# An antibody Fv against a transcriptional regulator from Bacilli

The target was a transcriptional regulator from Bacilli, possibly a single domain of the protein. Its site was largely helical, with contributions from strands and loops, and mixed aromatic and aliphatic surfaces with charged side chains.

Target sequence: MILYKLGSIRTNNFNDPEIMKKIGSMWENVFNKYDIENANMYAVYEEYESDYKGDYTLSLYTTKEYDADTIEVSLNDMTLYRCENREEIPKVWAKIWEDEEQNIIERKYDRDFEQYNSDNTINILISTK

Starting antibody Fv: VH: EVQLVESGGGLVQPGGSLRLSCAASGFTLRISAIHWVRQAPGKGLEWVAYIDVLDNSTDYADSVKGRFTISADTSKNTAYLQMNSLRAEDTAVYYCSRSFYFGKISLSLNYWGQGTLVTVSS VL: DIQMTQSPSSLSASVGDRVTITCRASQAIYYLLAWYQQKPGKAPKLLIYAAKVLQSGVPSRFSGSGSGTDFTLTISSLQPEDFATYYCQSYYGGITFGQGTKVEIK

Backbone model:
């Protein structure tokens, strides 16, 4: 599938005191600049420095066509973690990291996705070996 | 500059109703989550309710379920707490606060209003 | 539901003291913990999120540690403006506050 890049930030989960501002501003800028009310949205974690403790790029993508940089991705063979709503996203990420620490999953650290569904659920798709 | 301003507090009799407002400026409410947190005189903080404004999903503390309704009007950039069947134990300063439910570090309440006092007394 | 227990409920300290406040969750909440400071008549202010990440603009004398169920807020050298009430807050699957710790001038 083809995804169109709408915005991007570089951050760290635990060592960037501006992470909440960066994520918030990126989403606000994207919602203000683009007509994405009914678009399929993906948050993509990419360009990992190392594991989840290192720096990474977080980018917002959509399937709606824009004059923007693109990636072509396959979401097959990813490990799925489901959020019932956006409030659960931090809790589900904590579970993912715990599973990684316990060797329940082995992460590739190429690209991981948050897929925002029309029913207000979120699929977190983890690239695993 | 992000600001949240609560209003609508006051004195009300038990069983009465009151609607609180949380006017937001400096950010768009539509993609935010808004929480109400209350503090009874001399007591600690108690979470009351939240709304994810993007999808209108809501949740409530057990102590207020069925009596309180949280809502938002994105055209006015304002969230509301409709409080019905008020009891003496609902007496508190009510704060609204913002969190941003995109990403793994999203539930921290990083902006707070000044609070509005609700007194439920005969 | 998750219960958050703070200790102590109050303490007296002098300017320059090292102050430690603890917070225990009734179940594992991993890193999903925040700390707040509240001065009388004011709204709470976020100090720390994700157990150990300092909010922008918060002095470096504040630090957080812990994971799982046991968490600590430390003020390395207490300043006059730090006399306040401190709350921990879980955000694992919802929001729950501790009962607070009042830090008073000795």
């Amino acid at each position: 599938m083809i995804l169109y890049k709408l915005g991007s930030i570089r951050t760290n989960n635990f060592n960037d005191p501006e992470i909440m501002k960066k994520i918030g501003s990126m989403w606000e800028n994207v919602f203000n600049k683009y007509d994405i009310e009914n678009a399929n949205m993906y948050a993509v974690y990419e360009e990992y420095e190392s594991d989840y403790k290192g720096d990474y790029t977080l980018s917002l993508y959509t399937t709606k066509e824009y004059d923007a940089d693109t990636i072509e991705v396959s979401l097959n063979d990813m490990t799925l973690y489901r959020c019932e709503n956006r409030e659960e996203i931090p809790k589900v990420w904590a579970k993912i990291w715990e599973d990684e620490e316990q060797n329940i999953i082995e992460r590739k650290y190429d690209r991981d996705f948050e897929q925002y569904n029309s029913d207000n659920t979120i699929n977190i798709l983890i690239s695993t070996k | 500059e992000v600001q949240l301003v609560e209003s609508g507090g006051g004195l009300v009799q038990p069983g009465g109703s009151l609607r609180l407002s949380c006017a937001a400026s400096g950010f768009t409410l539509r993609i935010s989550a808004i929480h109400w947190v209350r503090q009874a005189p001399g007591k600690g903080l108690e979470w009351v309710a939240y709304i994810d404004v993007l999808d209108n999903s809501t949740d409530y503390a057990d102590s207020v379920k069925g009596r309180f309704t949280i809502s938002a009007d994105t055209s006015k950039n304002t969230a509301y707490l409709q409080m019905n069947s008020l009891r003496a134990e609902d007496t508190a300063v009510y704060y609204c606060s913002r969190s941003f439910y995109f990403g793994k570090i999203s539930l921290s309440l990083n902006y707070w209003g000044q609070g509005t006092l609700v007194t439920v007394s005969s | 539901d998750i219960q958050m227990t703070q200790s102590p409920s109050s303490l007296s300290a002098s300017v320059g003291d090292r102050v430690t406040i603890t917070c225990r969750a009734s179940q594992a909440i991993y890193y999903l913990l925040a700390w707040y400071q509240q001065k009388p008549g004011k709204a709470p202010k976020l100090l720390i999120y994700a157990a150990k990440v300092l909010q922008s603009g918060v002095p470096s004398r504040f630090s957080g540690s812990g994971s799982g169920t046991d968490f600590t807020l430390t003020i390395s050298s207490l300043q006059p403006e730090d006399f306040a009430t401190y709350y921990c807050q879980s955000y694992y699957g919802g929001i729950t506050f501790g009962q607070g710790t009042k830090v008073e001038i000795k």

Binder residues are marked VH or VL, and unmarked residues belong to the target. Numbering is sequential along each chain and follows no antibody scheme. All structures and binding outcomes here were predicted by computer, not measured.

## CDR-H2 and the helix bearing Trp27 and Glu28

The first candidate carried VH Leu54Phe, and its predicted binding was stronger. The CDR-H2 leucine had rested against Phe31 and Arg86. Phenylalanine kept both, reached Asn38 and Tyr116, and made a backbone hydrogen bond to Asn38. The larger ring probably filled this partly aromatic recess better. Although VH Arg30 lost its salt bridge to Glu37, the mutation was kept.

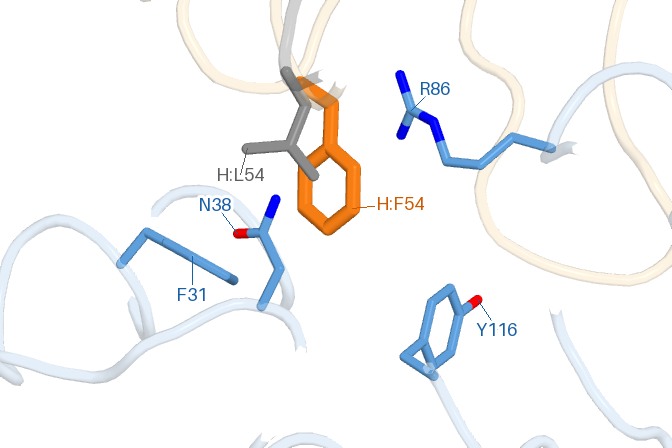
VH Leu54Phe, with the old side chain gray, the new one orange, and target residues Phe31, Asn38, Arg86 and Tyr116 blue. Here and below, any dashes link polar atoms that lie close in one sampled model; the description keeps to bonds found in a majority of the models.

With VH Thr28Pro and VH Phe102Leu, predicted binding was much weaker than for the best design so far. Proline, which lacks an amide hydrogen, lost the CDR-H1 backbone hydrogen bond to Glu28. In CDR-H3, leucine kept Trp27 but exchanged Arg86 and Tyr116 for Ile23. Either mutation could have been responsible, and both were dropped.

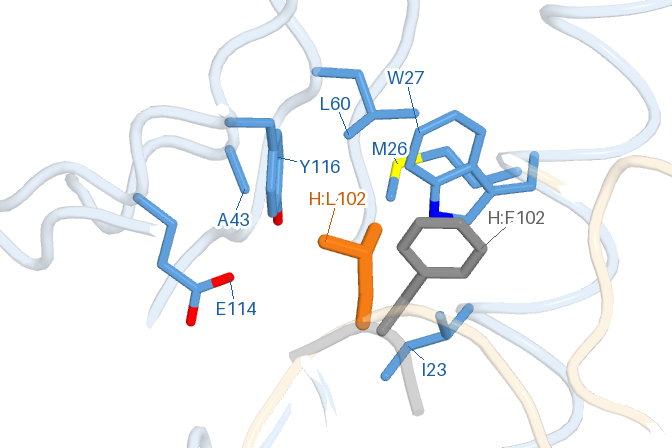
VH Phe102Leu among target residues including Ile23, Trp27 and Tyr116.

VH Thr28Asn alone left predicted binding about the same and was not kept. Threonine had packed against Glu28 and bonded to it through the backbone, whereas asparagine only grazed Glu28 and Asn32. New hydrogen bonds from VH Asp55 to Arg86 and Asn120 may have compensated.

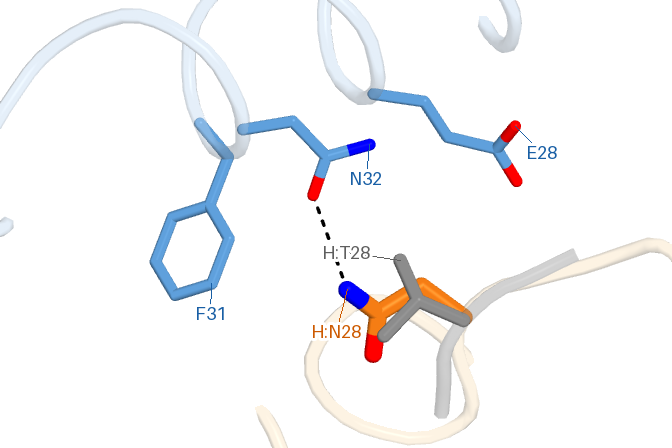
VH Thr28Asn beside target Glu28, Phe31 and Asn32.

## The VL loops and the helix from Glu87 to Glu98

The predicted effect of VL Leu32Lys was strongly negative, and it was discarded. The CDR-L1 leucine had lain against Pro90 and Lys91. This candidate could not be placed reliably on the target, so repulsion from Lys91 remained only a plausible explanation.

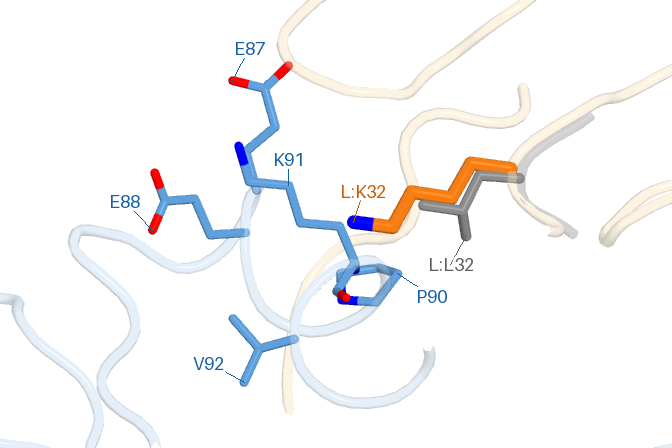
VL Leu32Lys superimposed on the earlier design's pose, near target Glu87, Pro90 and Lys91.

A candidate with VL Tyr92Leu, in CDR-L3, was expected to be a weaker binder and was set aside. Both residues touched Lys91, though a flat ring may have supported the lysine's long chain better. VH Phe54 also lost its packing against Asn38.

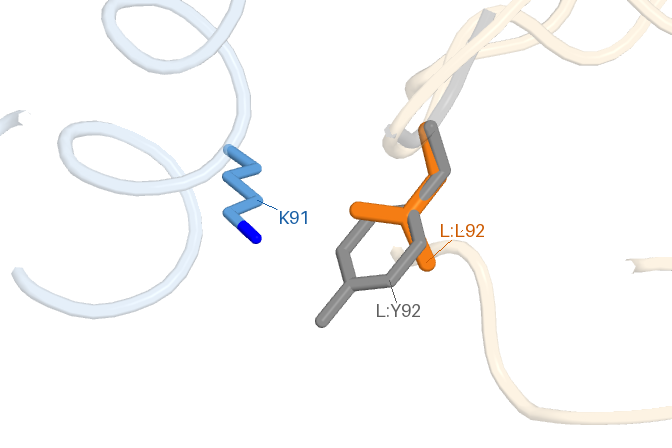
VL Tyr92Leu next to target Lys91.

Combining VH Thr28Gly with VL Gly94His made little difference to predicted binding, and neither was retained. Their backbone hydrogen bonds, to Glu28 and Glu87 respectively, gave way to marginal contact. Perhaps in compensation, VH Ile31 reached Gly24 and the backbone of VH Tyr101 bonded to Arg86.

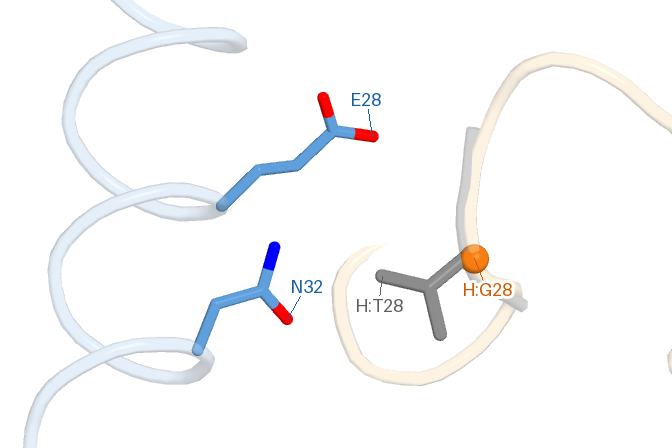
VH Thr28Gly with target Glu28 and Asn32.

VL Tyr30Leu weakened predicted binding, so tyrosine stayed. This CDR-L1 residue had spanned Ala94 and Glu98 and hydrogen-bonded to the latter. Leucine, shorter and without a hydroxyl, touched only Ala94. The lost bond was a possible cause, although contacts also shifted elsewhere.

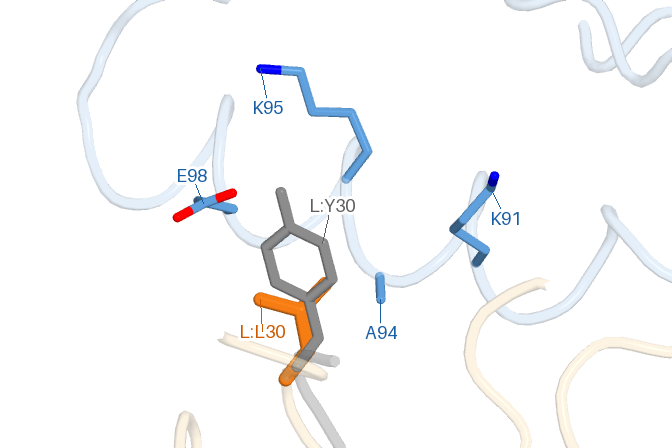
VL Tyr30Leu facing target Lys91, Ala94, Lys95 and Glu98.

## CDR-H3 and its neighbouring loops

For VH Lys104Leu the predicted effect was negative, and the mutation was dropped. Lysine had packed against an aromatic cluster of Tyr45, Trp93 and Trp97, presumably through its methylene groups. Leucine left the cluster for Asn13, suggesting that hydrophobicity alone did not ensure a fit.

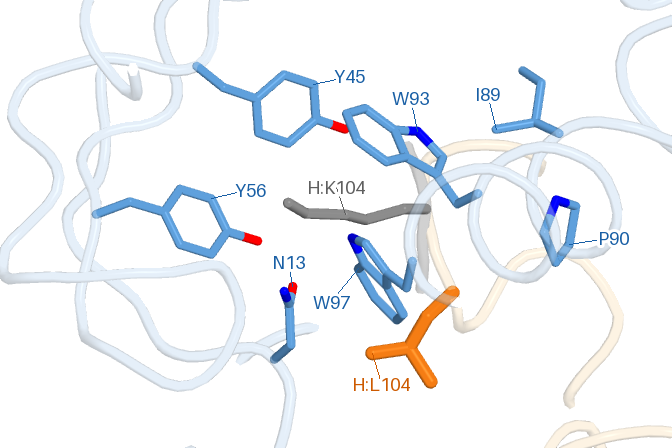
VH Lys104Leu with target residues including Asn13, Tyr45, Trp93 and Trp97.

VH Asn56Ser together with VH Lys104Pro gave stronger predicted binding, and both were carried forward. Neither residue at VH position 56 made lasting contact with the target. Proline retained the whole aromatic cluster, where its compact, uncharged ring may have fitted well while stiffening the loop. Its contribution was not separated from that of serine.

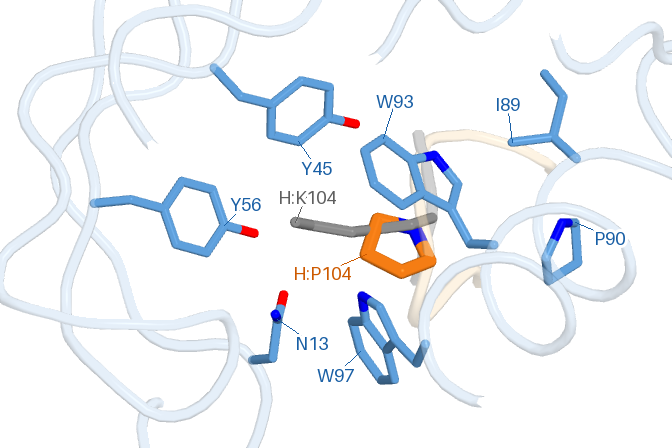
VH Lys104Pro with target residues including Tyr45, Pro90, Trp93 and Trp97.

The candidate bearing VH Tyr101Lys and VL Tyr92Glu was expected to be a weaker binder and was not adopted. Lysine formed a salt bridge with Glu87 but gave up the tyrosine's packing and hydrogen bond there, along with the backbone bond to Arg86. Glutamate scarcely reached Lys91. Complementary charges apparently did not replace what the two tyrosines supplied together.

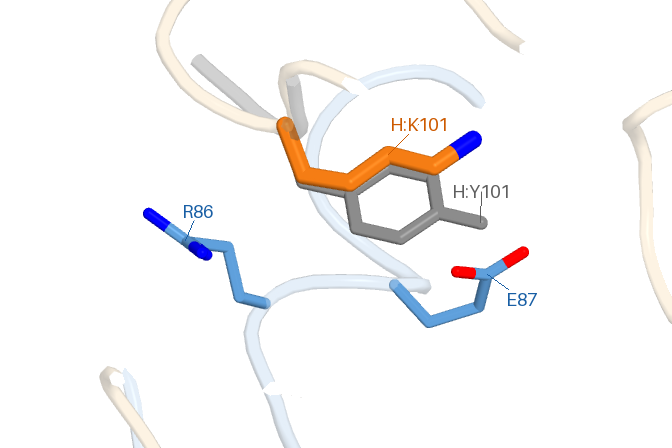
VH Tyr101Lys beside target Arg86 and Glu87.

VH Phe102Val with VL Val53Lys had a positive predicted effect, giving a new best design so far. The CDR-H3 valine kept Ile23 and Trp27 but released Arg86. In CDR-L2, lysine traded packing on Phe14 for a hydrogen bond to the Asn13 backbone. CDR-H2 also adjusted, with VH Phe54 reaching Met41 and VH Asp55 engaging Asn85 and the Arg86 backbone. The gain could not be assigned to either mutation alone.

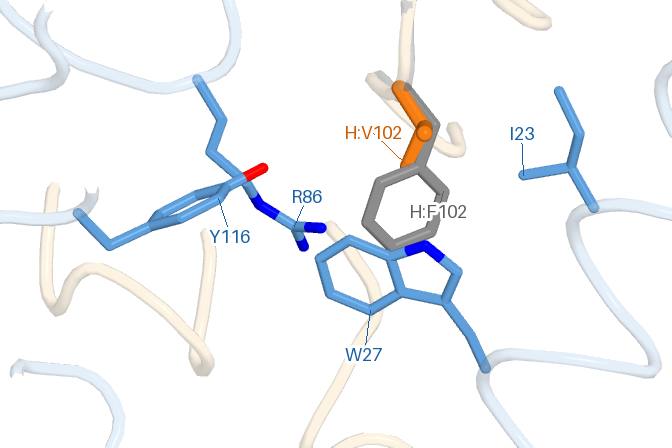
VH Phe102Val among target Ile23, Trp27, Arg86 and Tyr116.

## CDR-H1 and CDR-L1 on the two helices

With VH Thr28Asn and VL Tyr30Ser, predicted binding was essentially unchanged, and the pair was not kept. Asparagine preserved the backbone bond to Glu28 without the packing, while serine lost Glu98 and only brushed Ala94. VL Tyr30 had no hydrogen bond to Glu98 in the best design so far, which may explain why replacing it seemed less costly than before.

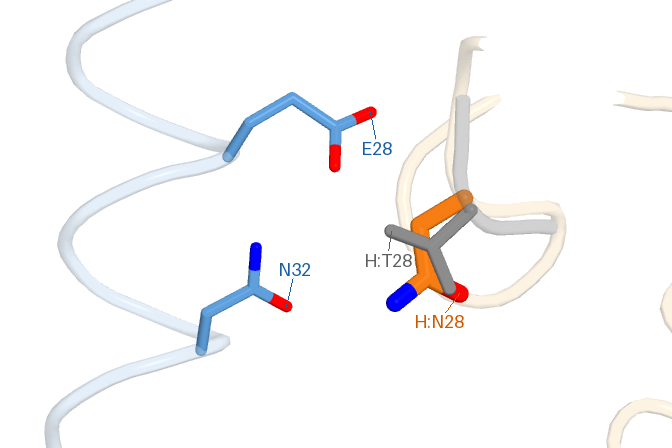
VH Thr28Asn near target Glu28 and Asn32.

VH Arg30Asp plus VH Ile105Val made predicted binding much weaker, and both were rejected. Aspartate still touched Phe31 but lost the arginine's hydrogen bond to Asn38, and VH Phe54 lost its hold on both residues. In CDR-H3, valine kept Asn13 and exchanged Met20 for Ile19. A negative charge near Glu37 might have unsettled the Asn38 region, but neither mutation was tested alone.

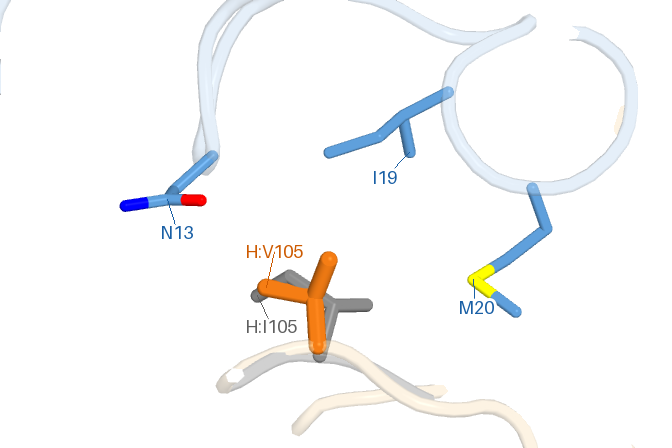
VH Ile105Val with target Asn13, Ile19 and Met20.

## The nonpolar surface around Trp27, Pro90 and Trp93

Pairing VH Tyr50Thr with VH Phe100Trp had a strongly negative predicted effect, and neither was retained. Threonine lost the CDR-H2 tyrosine's packing and hydrogen bond with Glu87. The CDR-H3 tryptophan kept Met20 and Gly24 but lost Ile23 and Trp27. One side chain may have been too short, the other too bulky, or both.

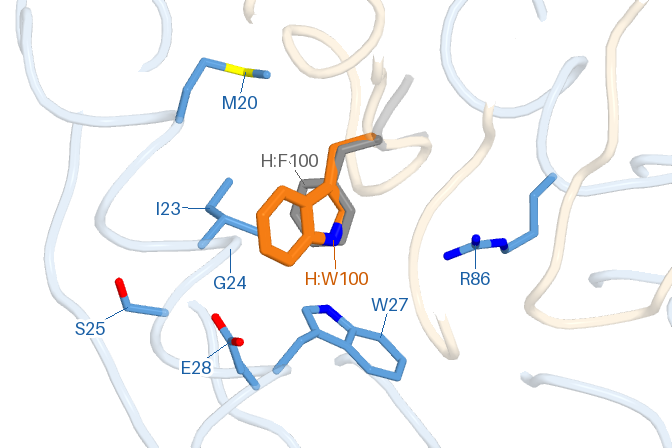
VH Phe100Trp against target residues including Met20, Ile23, Gly24 and Trp27.

The candidate with VH Pro104Leu and VL Lys53Asn was expected to be a much weaker binder and was discarded. Leucine touched Asn13, Phe14 and Trp97 but abandoned Tyr45 and Trp93. Asparagine still bonded to the Asn13 backbone and added contacts with Phe14. The earlier leucine result pointed toward VH position 104, without clearing the VL mutation.

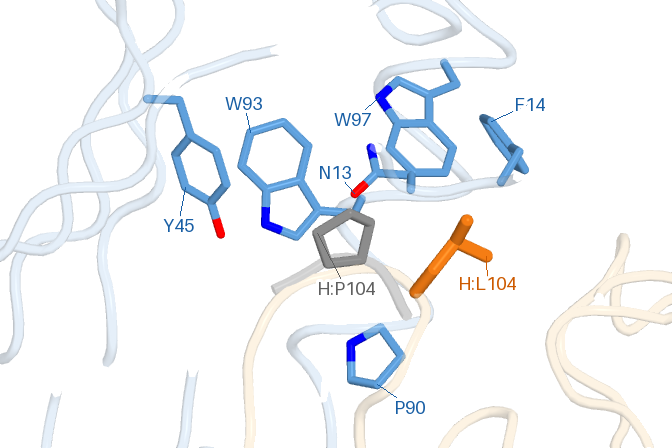
VH Pro104Leu with target residues including Asn13, Phe14, Tyr45, Trp93 and Trp97.

After VL Leu32Ser, predicted binding was far weaker, so leucine remained. Serine lost Lys91 and hardly met Pro90. Since lysine had also been costly here, the position seemed to need nonpolar bulk.

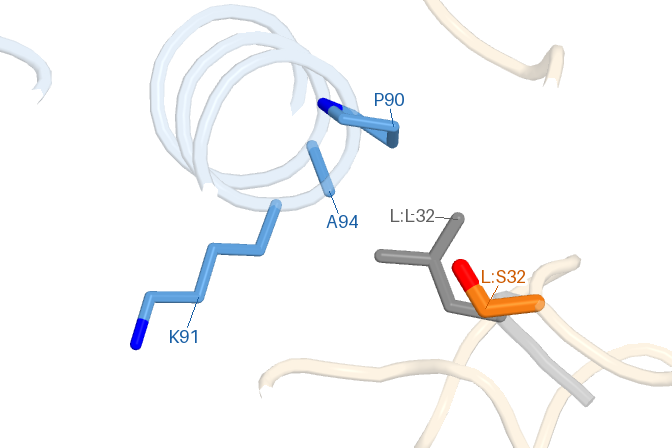
VL Leu32Ser facing target Pro90, Lys91 and Ala94.

## CDR-H2 around Arg86

The predicted effect of VH Asp52Gln with VH Phe54Tyr was strongly negative, and the pair was dropped. Neutral glutamine touched Arg86 without the aspartate's salt bridge. Tyrosine kept Phe31 and Arg86 but lost Trp27, Asn38, Met41 and Tyr116, perhaps because the recess could not accommodate its hydroxyl. Either loss could have mattered.

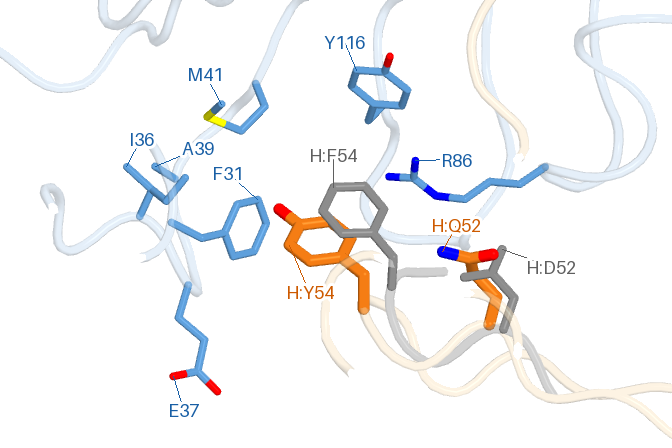
VH Phe54Tyr and VH Asp52Gln among target residues including Phe31, Met41, Arg86 and Tyr116.

## The interface as a whole

The best design overall carried VH Leu54Phe, VH Asn56Ser, VH Phe102Val, VH Lys104Pro and VL Val53Lys. Its predicted binding was far stronger than that of the starting Fv, and its interface was modelled with confidence.

Final sequence: VH: EVQLVESGGGLVQPGGSLRLSCAASGFTLRISAIHWVRQAPGKGLEWVAYIDVFDSSTDYADSVKGRFTISADTSKNTAYLQMNSLRAEDTAVYYCSRSFYVGPISLSLNYWGQGTLVTVSS VL: DIQMTQSPSSLSASVGDRVTITCRASQAIYYLLAWYQQKPGKAPKLLIYAAKKLQSGVPSRFSGSGSGTDFTLTISSLQPEDFATYYCQSYYGGITFGQGTKVEIK

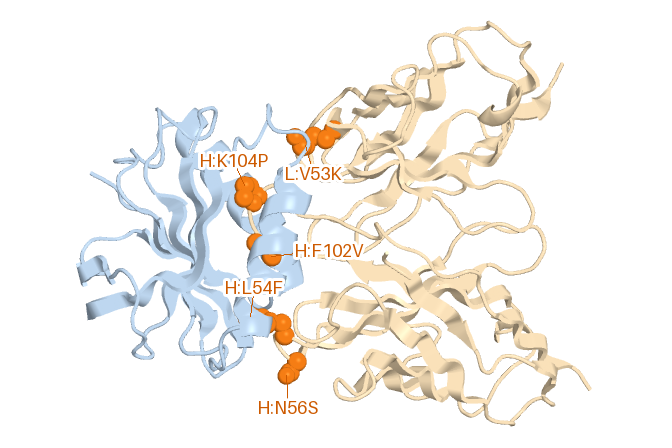
The final complex, with the target pale blue, the binder pale orange, and side chains that differ from the start as orange spheres.

The predictions favored closely fitted nonpolar side chains: VH Phe54 between Phe31, Met41 and Tyr116, VH Pro104 against Tyr45, Trp93 and Trp97, and VL Leu32 over Pro90 and Lys91. They also preferred tyrosine to leucine at VL positions 30 and 92. VH Phe100 and VH Val102 covered Ile23 and Trp27, while polar links joined VH Arg30 to Asn38, VH Asp52 to Arg86, VH Tyr50 and VH Tyr101 to Glu87, and VL Lys53 to Asn13. The evidence for these, as for the proline, came only from paired mutations.

VH position 28 tolerated asparagine or glycine. The clearest choices to avoid were lysine or serine at VL position 32 and leucine at VH position 104. Less certainly, the predictions disfavored proline at VH position 28, an acid at VH position 30, enlarging the fitted phenylalanines, and trading interface tyrosines for charged residues.